A minibinder for methylmalonyl-CoA epimerase

The target was a bacterial methylmalonyl-CoA epimerase, an enzyme that interconverts the two epimers of methylmalonyl-CoA. Its binding site spanned strands, helices and loops, with nonpolar patches among acidic and basic side chains.

Target sequence: MEVTKIAHIGIAVADLEATKKFYTDVLGLKVDHEETLEDMKVAFVPVGETNLELIQSTTPDGVIAKYVAKKGEGIHHIAYEVTDISSALEEMKQKGAKLVDEVPRDGAHGMKVAFVHPKSSYGVLTELVCKE

Starting binder, 76 residues: SKKKRKGKKLSEMTDEELLEDMMEKRQEMIKNFKKKFGDFDESEFDQGGDGNSPADLADMIIVGFMADYVRRRRAQ

Co-folded model of the target and the binder:
């Protein structure tokens, strides 16, 4: 298994506009753009090879809003890019890791993804991503 | 709708096509998740937990899944 980079870090926030100001005004970073799909809004903040993803629900019943109400704002997940996701998952399973996805899930355009159970990663939801 | 999405990259999909694809795959993911980790009701997402219940895990995974979709649209 070869991890090549941290692809992205998902950060759950209650107030995206206020949060963006910390990254832009205090850290001097740039919001590359924002996207909304259904009830999820994401601001993308590139840092080197990694995108920070500031994620807010647009409704109080959204999944981010529920997460924040229960767990607070903060890092939601970290995604590692790997060169071969099927091989990586098999190796992790042999090493005793608990997997949410034992087989990679297809994304559009051939991207592959899988989640590792946070119990195996000591409380941080871990995602593997792989280009095809 | 599926015909309209056949062979398209995320960057080529309309917002409607992206949402349809995401909701289809989200439902399949939830179905498989329930088989593996146990049944739950989405109303349980509002309740506190210790992070070990099927609902707590599903809540967390759905967030990551949807964020992946938003990213795939923009990344091409």
């Amino acid at each position: 298994m070869e991890v090549t980079k941290i692809a992205h870090i998902g950060i759950a926030v209650a107030d995206l506009e206020a949060t963006k100001k910390f990254y832009t005004d205090v850290l001097g970073l740039k919001v590359d753009h924002e996207e909304t799909l259904e009830d999820m809004k994401v601001a993308f903040v590139p840092v080197g090879e990694t995108n920070l993803e500031l994620i807010q629900s647009t409704t109080p019943d959204g999944v981010i809003a529920k997460y924040v109400a229960k767990k607070g704002e903060g890092i939601h997940h970290i995604a590692y890019e790997v060169t071969d996701i099927s091989s990586a998952l098999e190796e992790m399973k042999q090493k005793g890791a608990k997997l949410v996805d034992e087989v990679p899930r297809d994304g559009a355009h051939g991207m592959k993804v899988a989640f590792v159970h946070p119990k195996s990663s000591y409380g941080v939801l871990t995602e593997l991503v792989c280009k095809e | 709708s599926k015909k309209k999405r056949k062979g398209k990259k995320l960057s080529e999909m309309t917002d409607e096509e992206l949402l349809e694809d995401m909701m289809e795959k989200r439902q399949e993911m939830i179905k498989n998740f329930k088989k593996k980790f146990g049944d739950f009701d989405e109303s349980e997402f509002d309740q506190g937990g210790d992070g070990n219940s099927p609902a707590d895990l599903a809540d967390m995974i759905i967030v990551g899944f949807m964020a992946d979709y938003v990213r795939r649209r923009r990344a091409q």

All structures and binding effects described here were inferred by computation rather than measured.

In the starting model, binder helix 3 laid L57, M60, I61, V63 and M66 against largely nonpolar target residues. In the following loop, binder R71, R73 and R74 formed salt bridges with target E53, E35 and D32, respectively. Each design was compared with its parent, the best design up to that point.

1. The variant combining K25G and F65W was predicted to bind less tightly than the parent. Binder K25, in helix 1, had made no consistent target contact, and F65, in helix 3, had only grazed target R105 and F115. The variant could not be placed reliably. Glycine may have destabilized its helix, or tryptophan may have been too bulky, but the effects were inseparable. Neither mutation was kept.

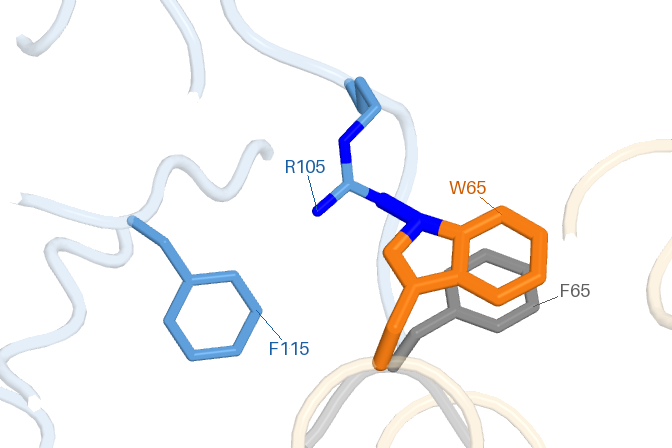
F65W beside target R105 and F115, with the old side chain gray, the new one orange and target residues blue. Only one of the repeated predictions is pictured each time, with dashes for its possible hydrogen bonds; the text counts only contacts that most of the models share.

2. With V63Y, the target was expected to be held more weakly. This valine in binder helix 3 had nestled against the target's own V63, I64 and H76. No dependable model of the mutant complex emerged, suggesting that the space suited a compact aliphatic group better than a large phenol. Valine stayed.

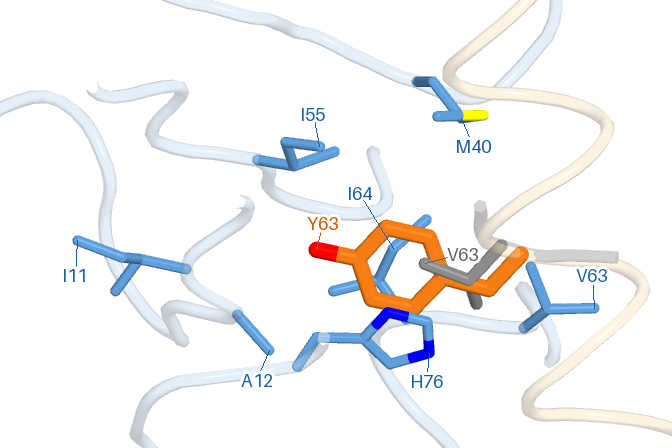
Binder V63Y among target residues including V63, I64 and H76.

3. The predicted affinity conferred by R74A roughly equalled the parent's. The loop arginine had paired with target D32 and both hydrogen-bonded to and rested against target H33. Alanine instead met target F44, while binder K36 lost its packing against target E102. The arginine's interactions appeared dispensable, but the parent was retained.

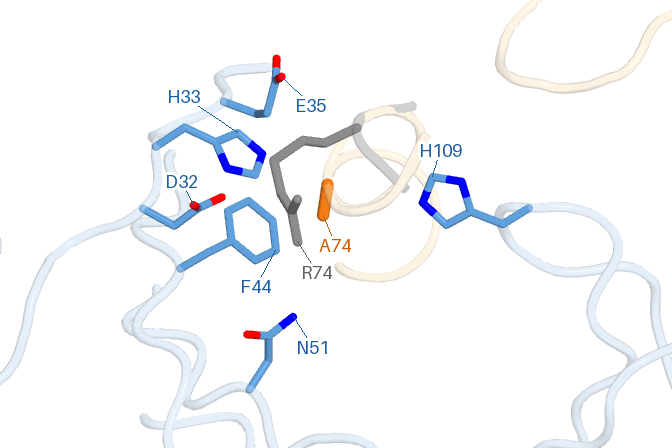
R74A with target D32, H33 and F44.

4. The binder bearing M22A and D68Q was modelled as engaging the target less tightly than the parent did. M22, in helix 1, had leaned on target L37 and E38, and D68, in helix 3, had lain near the likewise negative target E127. Glutamine should have eased that repulsion, yet the complex could not be modelled with confidence. Either mutation might have been responsible, and both were dropped.

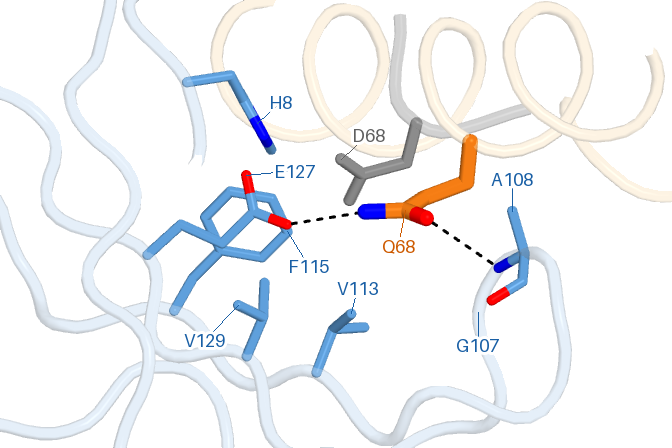
D68Q with target A108, V113 and E127.

5. Taken together, D56G and R73K gave a variant predicted to bind about as tightly as the parent. Glycine removed a salt bridge from helix 3 to target K70. The loop lysine preserved the bridge to target E35, packed against target E35 and L37, and hydrogen-bonded to the backbone of target T36. Elsewhere, binder D59 also lost its bridge to K70, and binder D68 gained a hydrogen bond to the target A108 backbone. Gains and losses may have cancelled, and the parent stood.

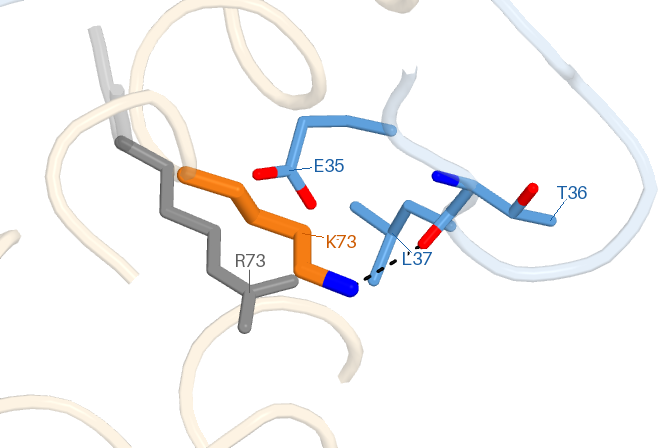
R73K beside target E35, T36 and L37.

6. With E44A, the computed hold on the target was essentially unchanged. The helix 2 glutamate had no regular partner, and alanine merely brushed target K119. Binder L18 slipped off target L37 without evident cost. The mutation was not adopted.

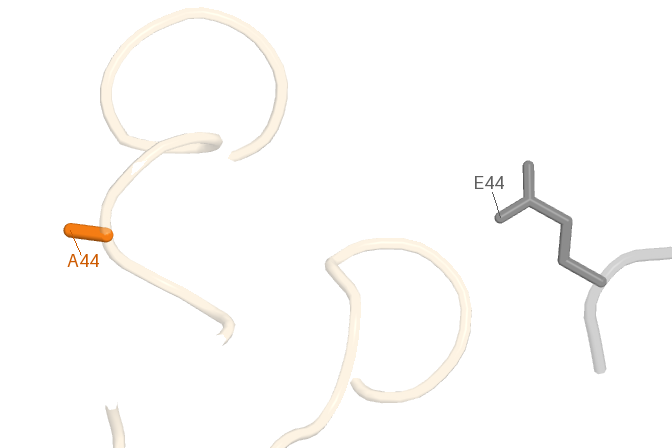
E44A, with the old binder overlaid on the new pose and no target residue near enough to draw.

7. The expected affinity with K8Q was close to the parent's. Neither lysine nor glutamine at this loop position made lasting contact with the target, which probably explained the tolerance. Lysine remained.

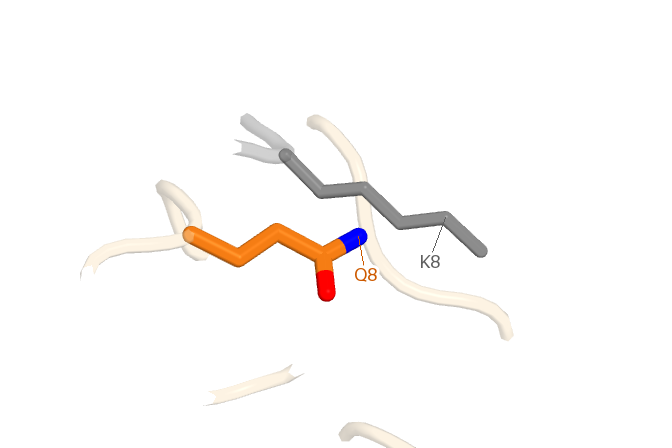
K8Q, with the old binder superimposed on the new pose and no target residue in drawing range.

8. The binder bearing K9L was predicted to engage the target about as tightly as the parent did. The loop lysine had no persistent target contact, and leucine found no nonpolar surface to settle on. The parent was kept.

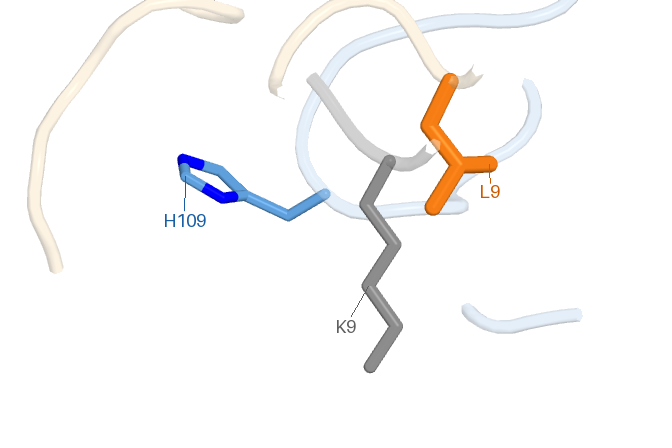
K9L with target H109.

9. Taken alone, I62R was predicted to weaken binding. The helix 3 isoleucine had made only glancing contact with target V63, yet the arginine variant had no reliable bound arrangement. A long, charged side chain may have been hard to accommodate beside this nonpolar patch. Isoleucine was retained.

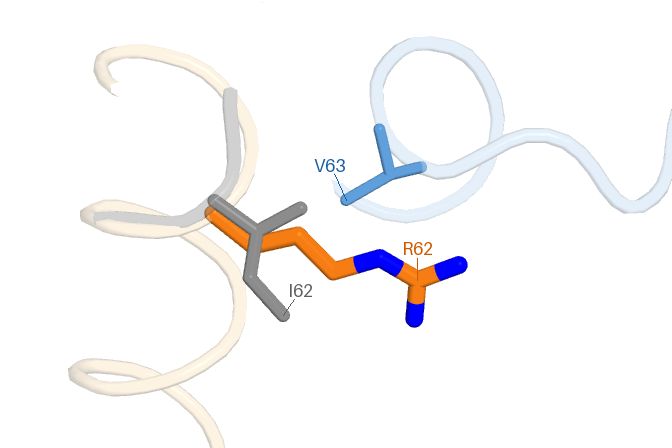
I62R next to target V63.

10. With Q76F, the target was expected to be held about equally tightly. The binder's terminal glutamine had skimmed target H109, and phenylalanine made no stable contact, perhaps because the chain end was mobile. The mutation was set aside.

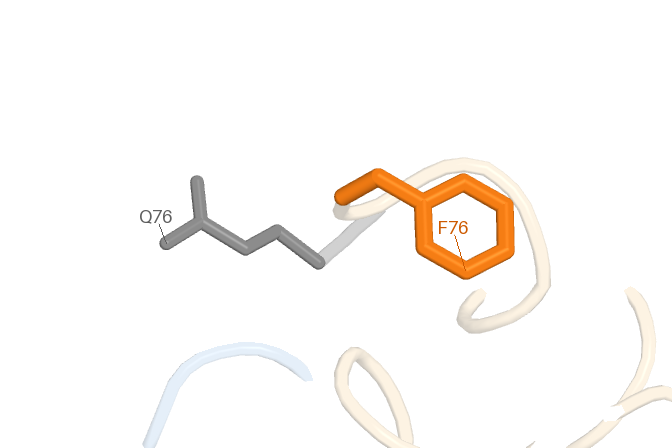
Q76F, with the old binder laid over the new pose and no target residue close enough to show.

11. The computed affinity conferred by F45Q approximately matched the parent's. In helix 2, phenylalanine had lightly touched target K66 and K70, whereas glutamine grazed only K70. Binder M29 gained packing on target R105, and binder N52 a hydrogen bond to target K71. These possibly offset the lost salt bridges from binder D46 and D59 to target K66 and K70. The parent remained.

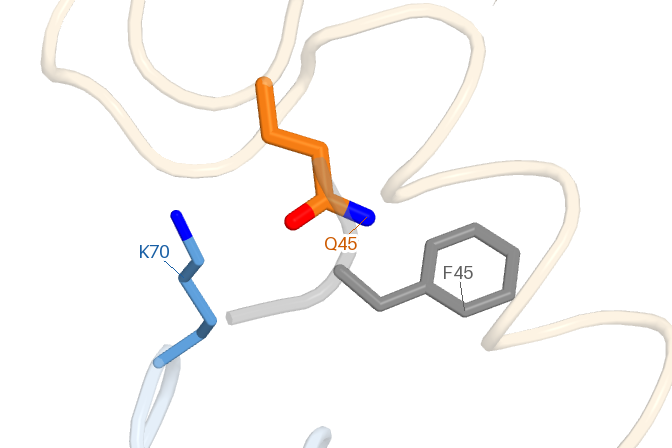
F45Q near target K70, with the old binder overlaid on the new pose.

12. The binder bearing K9L and L19Y was modelled as engaging the target much as the parent did. The loop position again lacked a steady partner, and tyrosine in helix 1 lay against target E38 just as leucine had. Since K9L alone had been neutral, the aromatic ring apparently added little. Neither mutation was carried forward.

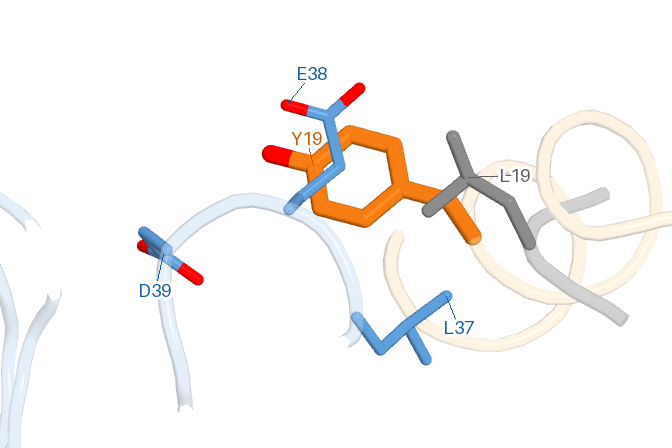
L19Y with target L37, E38 and D39.

13. Taken alone, the D59L variant was predicted to bind far more tightly than the parent. The helix 3 aspartate had formed a salt bridge with target K70, whereas leucine packed against target V63, K66 and Y67. The backbone of binder E44 also gained a hydrogen bond to K70. A valine, an aromatic ring and the methylenes of a lysine offer a nonpolar surface, and burying it was probably worth more than an ion pair competing with water. This design became the parent.

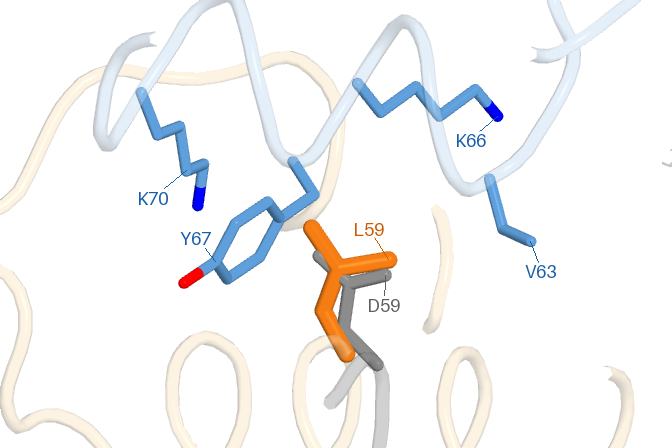
D59L among target V63, K66, Y67 and K70.

14. With R71P added, the target was expected to be held more tightly. The loop arginine had bridged to target E53, hydrogen-bonded to target H8 and packed against target F44 and A108. Proline only skirted target H33, E35, F44 and H109. Elsewhere, binder L10 settled on target D106 and G107, and binder D68 formed a backbone-to-backbone hydrogen bond with target A108. Binder R72 lost its contacts with target D106 and G107 but also escaped the like charge of target R105. Proline's restricted backbone may thus have positioned other residues better. The mutation joined D59L in the new parent.

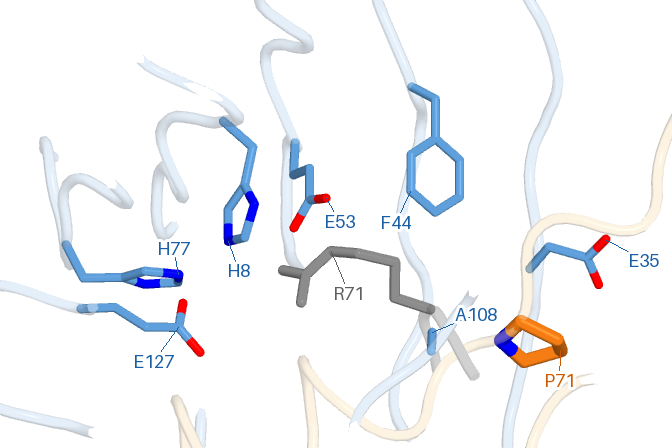
R71P with target H8, F44, E53 and A108.

15. The predicted affinity conferred by M60L was level with the parent's. Both helix 3 residues packed against target Y67, H76, P118 and L125 and made a backbone hydrogen bond to H76, so either aliphatic shape seemed adequate. An added contact between binder M22 and target M40 brought no clear advantage, and methionine stayed.

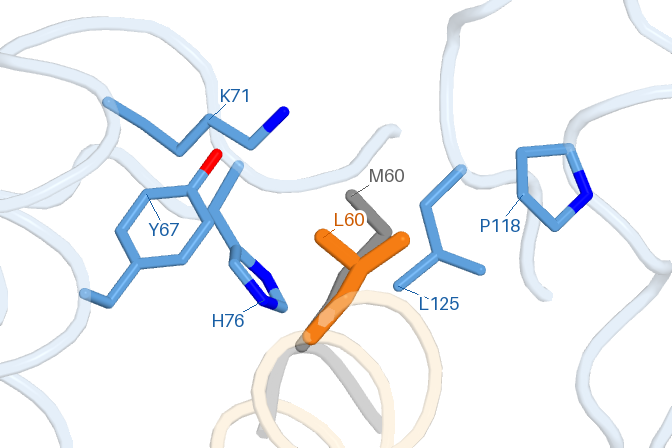
M60L among target Y67, H76, P118 and L125.

16. The binder bearing L57Y and R74A was computed to engage the target more tightly than the parent did. Leucine in helix 3 had covered target H117 and P118, and tyrosine extended that packing to target K119. At loop position 74, arginine and alanine alike only brushed target H33. Binder L10 gained a backbone hydrogen bond to target D106, and binder M22 shifted from target L37 to M40. The ring's broader contact was a plausible cause, especially as R74A had been neutral earlier, but neither mutation was tested alone on this parent. Both were carried forward.

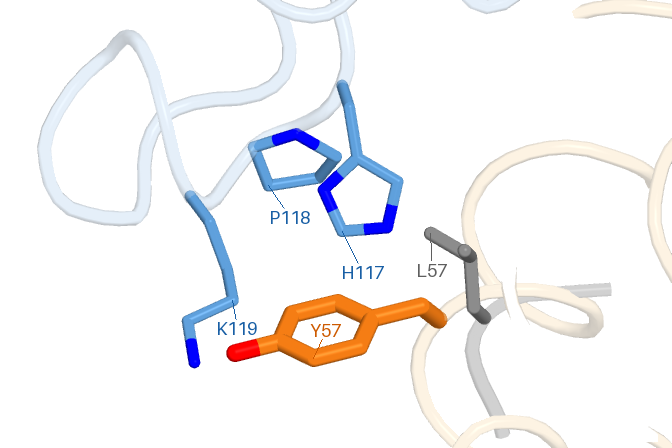
L57Y beside target H117, P118 and K119.

17. Taken together, P71I and R73L gave a variant predicted to bind far less tightly than the parent. Within the loop, isoleucine packed on target H8, F44, E53 and A108, whereas proline had made only light contacts. Leucine still touched target E35 but lacked the arginine's salt bridge to it and the backbone hydrogen bonds to target H33 and E35. Binder L10 also lost its hydrogen bond to target D106. Lost rigidity, lost polar pairing or both could have been responsible, and the parent was retained.

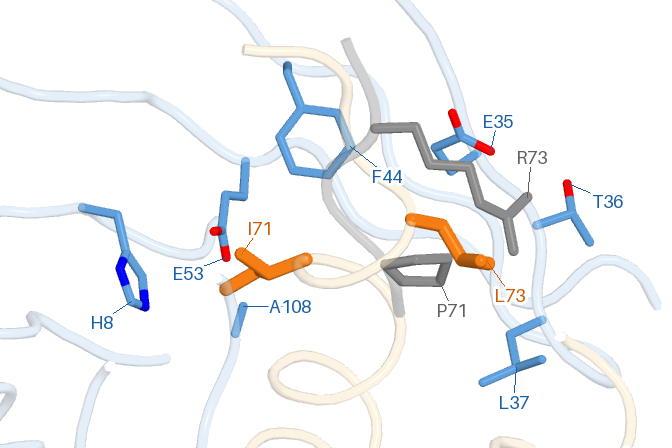
P71I and R73L with target H8, E35, F44, E53 and A108.

The best overall was design 16, which carried L57Y, D59L, R71P and R74A. It was predicted to bind far better than the start, with a confidently modelled interface.

Final sequence: SKKKRKGKKLSEMTDEELLEDMMEKRQEMIKNFKKKFGDFDESEFDQGGDGNSPADYALMIIVGFMADYVPRRAAQ

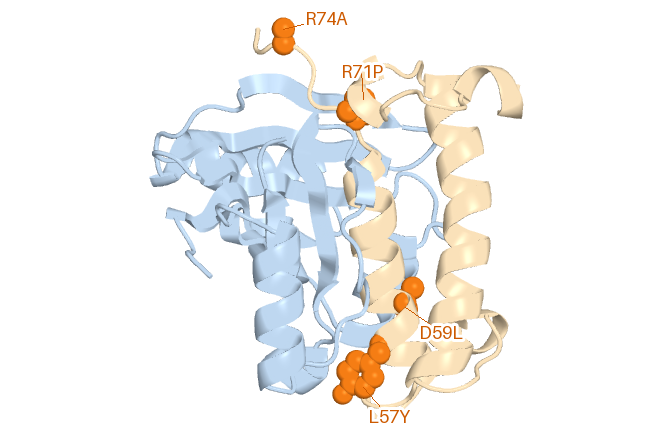
The final complex, with the target pale blue, the binder pale orange and side chains that differ from the start as orange spheres.

The predictions favored a binder whose helix 3 presented a nonpolar face: leucine at 59 against target V63, K66 and Y67, methionine or leucine at 60 against target P118 and L125, and a compact valine at 63. Tyrosine at 57, lying along target H117 to K119, was favored in company with alanine at 74. In the following loop, the preferred combination was proline at 71 and a basic residue at 73 facing target E35, with binder R72 pairing with target E53 in the final model.

The predictions argued against tyrosine at binder position 63, arginine at 62, and the pairs K25G with F65W, M22A with D68Q, and P71I with R73L. The mutations tried at binder positions 8, 9, 19, 44, 45 and 76 made little difference.